Student: The target is Frequenin-1 from Drosophila melanogaster: GKKSSKLKQDTIDRLTTDTYFTEKEIRQWHKGFLKDCPNGLLTEQGFIKIYKQFFPQGDPSKFASLVFRVFDENNDGSIEFEEFIRALSVTSKGNLDEKLQWAFRLYDVDNDGYITREEMYNIVDAIYQMVGQQPQSEDENTPQKRVDKIFDQMDKNHDGKLTLEEFREGSKADPRIVQALSLGGG

The starting design is a nanobody: EVQLVESGGGLVQPGGSLTLSCAASGFTVILYYMAWYRQAPGKKRELVAGVFIFVIIVYMDSVKGRFTISRDNAKNSVYLQMNSLRAEDTAVYYCAAAKLSGESTVYWGQGTLVTVSS

Folding the sequences together gives this model.
Amino acid sequence: GKKSSKLKQDTIDRLTTDTYFTEKEIRQWHKGFLKDCPNGLLTEQGFIKIYKQFFPQGDPSKFASLVFRVFDENNDGSIEFEEFIRALSVTSKGNLDEKLQWAFRLYDVDNDGYITREEMYNIVDAIYQMVGQQPQSEDENTPQKRVDKIFDQMDKNHDGKLTLEEFREGSKADPRIVQALSLGGG
Amino acid sequence: EVQLVESGGGLVQPGGSLTLSCAASGFTVILYYMAWYRQAPGKKRELVAGVFIFVIIVYMDSVKGRFTISRDNAKNSVYLQMNSLRAEDTAVYYCAAAKLSGESTVYWGQGTLVTVSS
Repeated sequence: GKKSSKLKQDTIDRLTTDTYFTEKEIRQWHKGFLKDCPNGLLTEQGFIKIYKQFFPQGDPSKFASLVFRVFDENNDGSIEFEEFIRALSVTSKGNLDEKLQWAFRLYDVDNDGYITREEMYNIVDAIYQMVGQQPQSEDENTPQKRVDKIFDQMDKNHDGKLTLEEFREGSKADPRIVQALSLGGG
Repeated sequence: EVQLVESGGGLVQPGGSLTLSCAASGFTVILYYMAWYRQAPGKKRELVAGVFIFVIIVYMDSVKGRFTISRDNAKNSVYLQMNSLRAEDTAVYYCAAAKLSGESTVYWGQGTLVTVSS
């Protein structure tokens, strides 16, 4: 609401301390943010609309909602400017470890500290729905079989769960895993 | 004014490589969702590769392992490295950009032709 249209110096000071952005960049982002979100709040519906325009051949609603949840730290159904900038800083300017930790939060849908095989299926399926590619029915190229191979490679203790450390180590050890999971290939 | 200019297309033999470039003006590429699309004669435009702010890089299945999308913030540019090219990769390749924050507009470049032929 009413206080979201002005960018307070206290907020700028916190963001310059806590993120990879300069004050100039933060002010530029804020100007653009208010142009798109005049009431100072980015809604899940607004987020989905961006994805639908960028992926016209598929249905990105499920994936966009999952991403929105990671942005919406206080889980109130909207993203305020400070939340937006903090997430943008990590995903755009963060180091590999920070980016993988962010990706882990995306895959850990129930936020229990582990990625299960089913959670990995869910994210990969949402990506396929988004891009509009149909899974091939051929035996070794199905999304489920790809997830199974990746999961079995990362799950060193075979407990059916991936910790953050297993996920990070596995992703760093094999760039093909990063690409297969549609993660950053950096 | 937002502008995207692709370059680097051309004629190449099967098995060869090309690097496509997309120079952006009027915005900062790191702050946008960026992607490469392609359109072959008689076919619909399709996503080839995209890079998004959440450590998510998406490739269509037929190009995984052969193509790599990347950004160069200093040059405000996005690239598509295309290796092990095949005849079916022949298409006009387009750079696309969309804002992160609620804007529903997708910006398109003019396209660059890639022909893979022996």

How does it sit on the target?

Tutor: All structures and binding outcomes here are computed, with nothing measured in an assay. Numbering is sequential along each chain, not an antibody scheme.

CDR2 lies against a hydrophobic surface that includes target Phe63, Phe71 and Trp102, and pairs its backbone with target Ser182 and Gly184. Binder Tyr33, Ala35, Ala98 and Val106 surround target Phe54, while Leu100 in CDR3 reaches target Phe47 and Phe84.

Student: How does predicted affinity change with I57H?

Tutor: It falls, so the start remains the parent sequence, the best design so far. Like isoleucine, binder His57 pairs with the backbone of target Ser182 and rests against Gly184. It also adds a hydrogen bond to the backbone of target Gly185, while binder Leu31 loses target Trp29. These contacts do not clearly explain the decline.

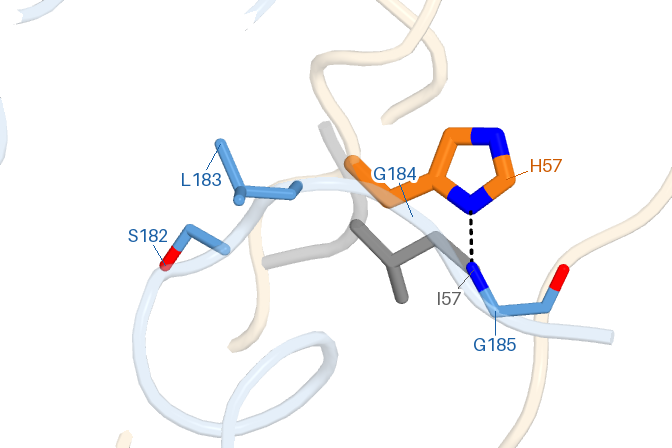
I57H beside target Ser182, Gly184 and Gly185, with the old side chain gray, the new one orange and target residues blue. These views use one predicted model apiece and draw its polar contacts as dashes; only those that persist from model to model count as bonds in the text.

Student: Would F54L, I57H and K99L together compromise the binder's hold?

Tutor: Unlikely; the predicted hold stays about the same, and the parent sequence stands. Binder Phe54 touches target Val67, Phe71, Thr91 and Trp102, whereas the smaller leucine meets Leu88, Thr91 and Ser92. Binder His57 again bonds to target Gly185, and binder Leu99 settles against target Asp36. The other substitutions may offset the histidine's cost.

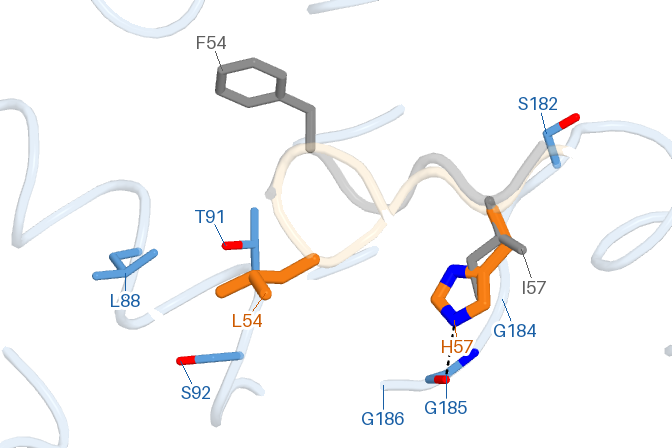
F54L and I57H near target Leu88, Thr91, Ser92 and Ser182, with the old binder laid onto the new pose.

Student: Where does G102S land relative to the parent sequence?

Tutor: On par in predicted binding, and it is not kept. Binder Gly102 only grazes the target, while Ser102 makes a backbone-mediated hydrogen bond with target Gln53. The pose shifts, however, and binder Ala35 and Tyr37 lose their contacts with target Phe54, so gains and losses may cancel.

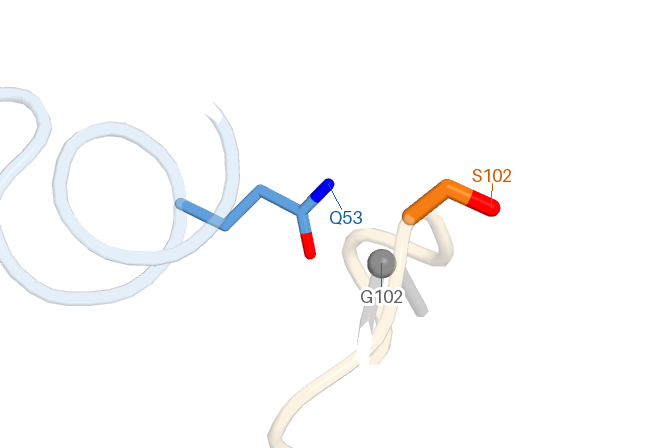
G102S beside target Gln53, with the old binder superimposed on the new pose.

Student: Are Y59T, L100I and S101E likely to hurt the interaction?

Tutor: Yes, predicted binding is far worse, and they are dropped. In the parent sequence, binder Tyr59 hardly meets the target, Leu100 touches target Phe47 and Phe84, and binder Ser101 lies against target Asp36. Glutamate might repel that aspartate, but the variant has no reliable pose, and no single substitution can be blamed.

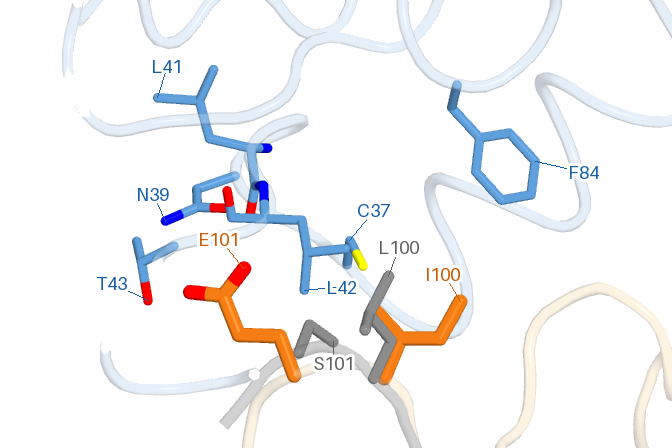
S101E and L100I with target Cys37, Leu42 and Phe84, the old binder overlaid on the new pose.

Student: Describe the change in predicted affinity from L31G, M34T and S104G.

Tutor: It rises, and this becomes the parent sequence. Binder Gly31 gives up the leucine's packing against target Trp29, while binder positions 34 and 104 remain marginal contacts. Elsewhere, binder Val55 gains target Trp102, and binder Lys99 forms a salt bridge with target Asp36. Smaller residues may let the loops settle better, though the credit belongs to the group.

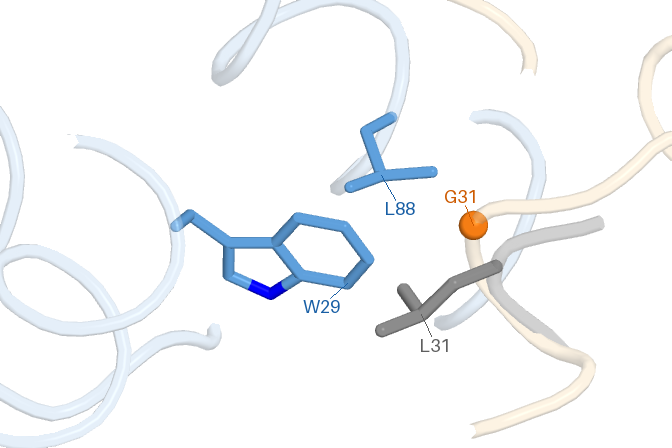
L31G beside target Trp29 and Leu88.

Student: Would F54G, I57T and E103D loosen the hold?

Tutor: Unlikely; the hold is predicted to tighten, and all three carry forward. Binder position 54 loses the ring that now lies against target Thr91 and Ser92, and neighbouring binder Ile53 gains a backbone hydrogen bond with that threonine. Binder Thr57, branched like isoleucine, preserves the pairing with target Ser182. Binder Glu103 sits close to the like-charged target Asp36, whereas Asp103 makes a backbone-mediated bond with target Lys49. Less repulsion and a more flexible CDR2 could both contribute.

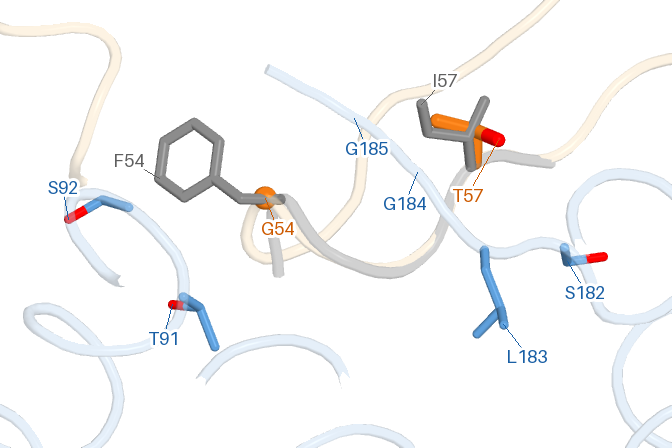
F54G and I57T with target Thr91, Ser92, Ser182 and Gly184.

Student: Where does A96R stand against the parent sequence?

Tutor: Below it in predicted binding, so alanine stays. Both residues touch target Phe54, and arginine adds hydrogen bonds to the backbone of target Gln53 and Phe54. Yet binder Val55 and Ile56 lose their backbone bonds with target Gly184. Accommodating a long side chain here may pull CDR2 out of alignment.

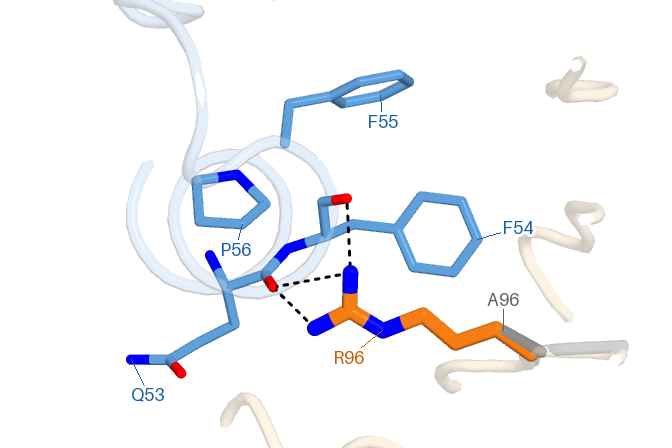
A96R beside target Gln53, Phe54, Phe55 and Pro56.

Student: Could you tell me whether I30D, F52P and I56F hurt the interaction?

Tutor: No, the modelled interaction is about as strong, and the parent sequence is unchanged. Binder Asp30 trades hydrophobic packing for a hydrogen bond to target Ser92 and a salt bridge with Lys93. Binder Pro52 leaves target Phe54 and reaches Tyr51, Phe63 and Met130. Binder Phe56 reaches target Trp102 and Tyr107, but binder positions 55 and 56 both lose their backbone bonds to target Gly184. Opposing effects may be hidden here.

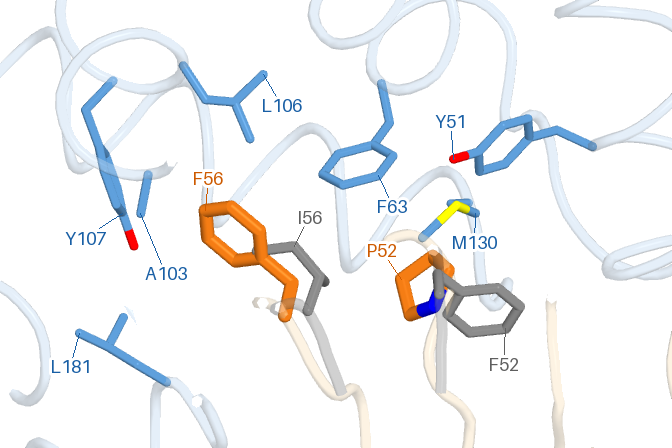
I56F and F52P among target Tyr51, Phe63, Leu106, Tyr107 and Met130.

Student: What happens to predicted affinity with F52P alone?

Tutor: It rises, and Pro52 joins the parent sequence. Binder Phe52 lies against target Phe54 and Phe55. Proline keeps target Phe55, adds Phe63 and Met130, and hydrogen-bonds through its backbone to target Tyr51. Its compact ring seems to fit this hydrophobic patch better, despite some hydrogen bonds lost elsewhere. This also suggests that I30D and I56F together cancel its benefit in the previous trial.

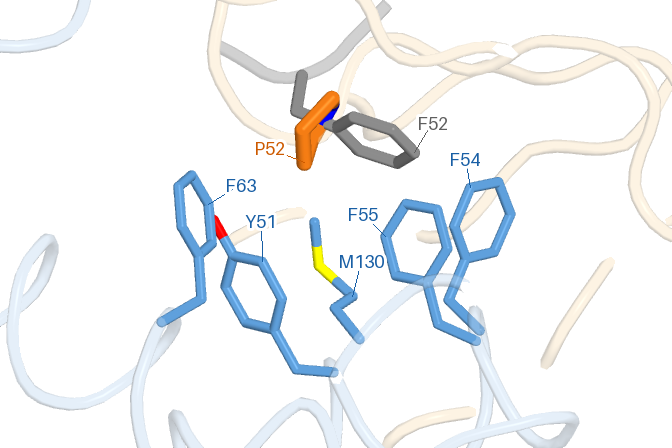
F52P among target Tyr51, Phe54, Phe55, Phe63 and Met130.

Student: Would L100Y compromise the hold?

Tutor: Probably not; the expected hold is about the same, and leucine stays. Binder Tyr100 retains the contact with target Phe84 and adds Leu88, while binder Ile53 loses target Thr91. There appears to be room for a ring, but no clear reward for it.

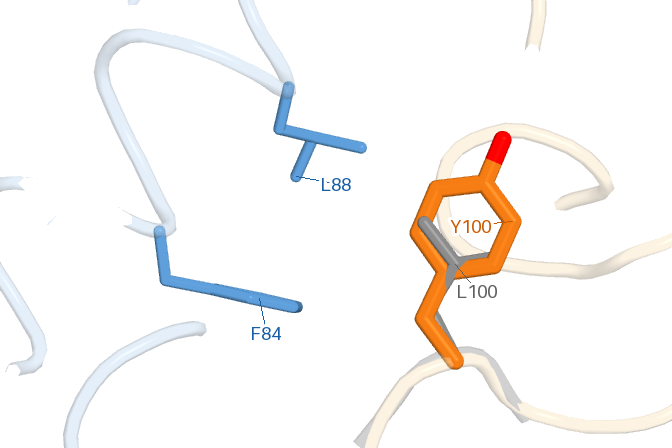
L100Y beside target Phe84 and Leu88.

Student: Where does the variant with I53V, V55I and K99A land?

Tutor: Far below the parent sequence in predicted binding, so it is discarded. Binder Val53 keeps most of the isoleucine's partners. The larger Ile55 of the binder loses target Thr91, Trp102 and the backbone bond to Gly184, reaching toward Leu181 instead. Binder Ala99 cannot form the salt bridge with target Asp36, and binder Tyr33 leaves target Ile50 and Tyr51. Disturbing several anchors at once may explain so large a drop.

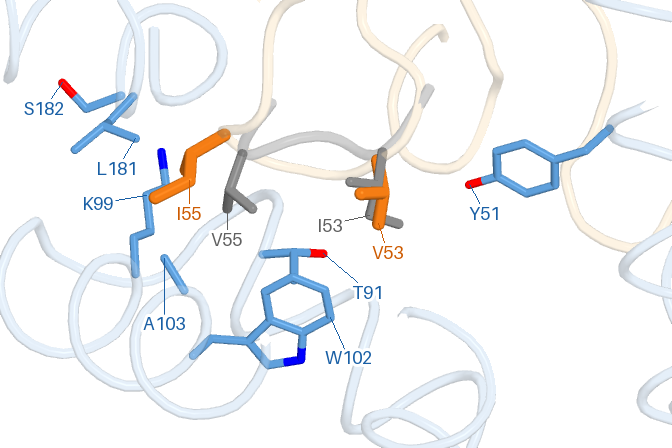
V55I and I53V with target Thr91, Trp102, Ala103 and Leu181.

Student: Is the combination of P52L, I53S and K99S likely to do harm?

Tutor: No, predicted binding stays about level, though none of them is kept. Binder Leu52 retains the proline's hydrophobic partners without the bond to target Tyr51. Binder Ser53 keeps only target Thr91, and binder Ser99 replaces the salt bridge to target Asp36 with a hydrogen bond. This tolerance casts suspicion on V55I, or on losing any bond to that aspartate, in the previous trial, but neither is isolated.

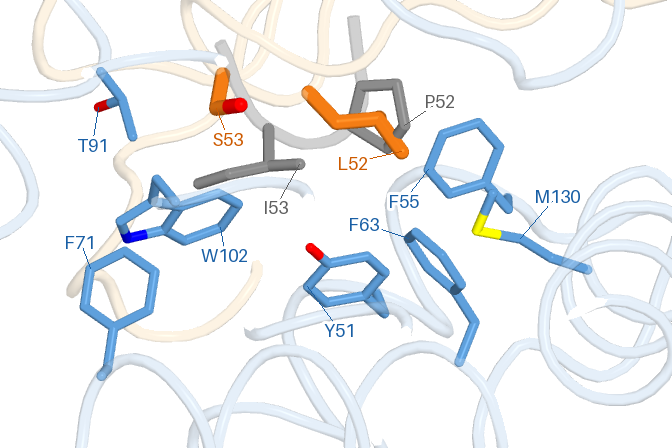
P52L and I53S among target Phe55, Phe63, Thr91 and Met130.

Student: How does predicted affinity respond to I30T, A98W and L100F?

Tutor: It falls, and the parent sequence stands. Binder Thr30 moves from target Leu88 and Ser92 to Lys93. Binder Trp98 spans target Phe54 and Phe55, and binder Phe100 exchanges target Phe84 for Phe47, Tyr51 and Phe71. Meanwhile, binder Tyr33 loses target Ile50, Tyr51 and Phe54, so the new rings may be crowding out an existing one.

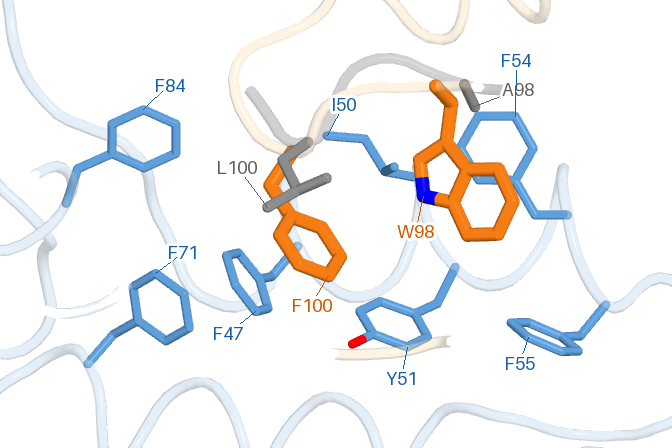
L100F and A98W among target Phe47, Tyr51, Phe54, Phe55 and Phe84.

Student: Would V106M weaken the hold?

Tutor: Unlikely; the computed hold hardly changes, and valine stays. Either side chain rests against target Phe54. Binder Tyr33 trades target Ile50 and Tyr51 for Phe55, so the longer methionine seems to rearrange the packing without improving it.

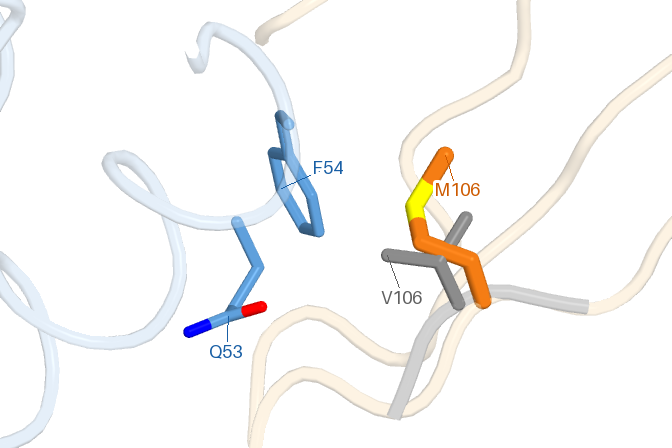
V106M beside target Gln53 and Phe54.

Student: Where do P52Y, A98F and V106Y put the design relative to the parent sequence?

Tutor: Far below it in predicted binding, and they are not kept. Binder Pro52 fits against target Phe55, Phe63 and Met130, while binder Ala98 and Val106 flank target Phe54. Three aromatic replacements may overfill this region, but without a dependable pose that remains an inference.

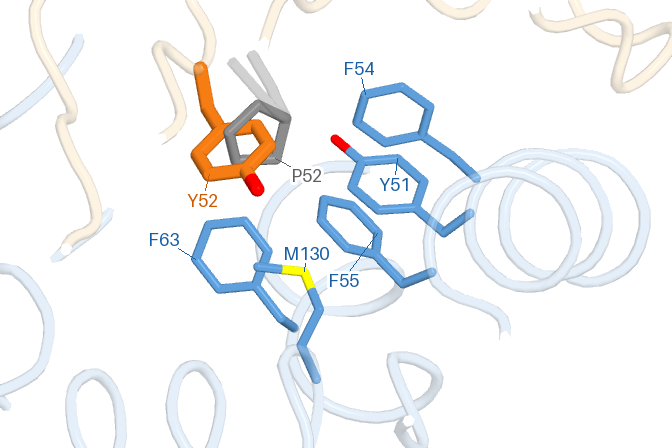
P52Y with target Tyr51, Phe54, Phe55, Phe63 and Met130.

Student: Which design is best overall?

Tutor: The one carrying L31G, M34T, F52P, F54G, I57T, E103D and S104G. Its predicted binding is far better than the start's, and its interface is modelled with confidence: EVQLVESGGGLVQPGGSLTLSCAASGFTVIGYYTAWYRQAPGKKRELVAGVPIGVITVYMDSVKGRFTISRDNAKNSVYLQMNSLRAEDTAVYYCAAAKLSGDGTVYWGQGTLVTVSS

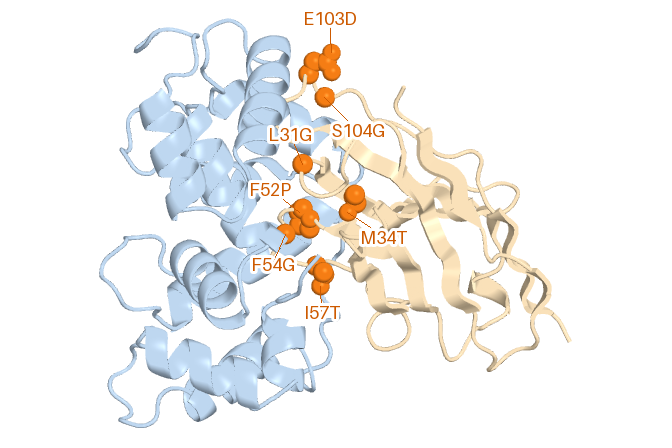
The whole final complex, with the target pale blue, the binder pale orange and side chains that differ from the start as orange spheres.

Student: What does this target want from a binder?

Tutor: The predictions favor a compact, largely hydrophobic CDR2 whose backbone pairs with the target's tail, binder Val55 with target Gly184 and binder Thr57 with target Ser182. At binder position 52 they favor a nonaromatic hydrophobic residue, with proline the best supported. Binder Ile53 and Ile56 cover the neighbouring hydrophobic surface, although position 53 accepts serine in one combination and position 54 needs no side chain.

Around target Phe54, they favor binder Tyr33 and Tyr37, small residues at 35, 96 and 98, and valine or methionine at 106. Target Phe84 accepts leucine or tyrosine at binder position 100, and target Asp36 suits positive or hydrogen-bonding partners such as binder Lys99 and Ser101.

They disfavor histidine at binder position 57 and arginine at 96. Less certainly, since the evidence comes from combined substitutions, they disfavor enlarging binder Val55, placing glutamate near target Asp36 and crowding rings around target Phe54. New contacts tend not to improve predicted binding when they displace the backbone pairing or the existing packing.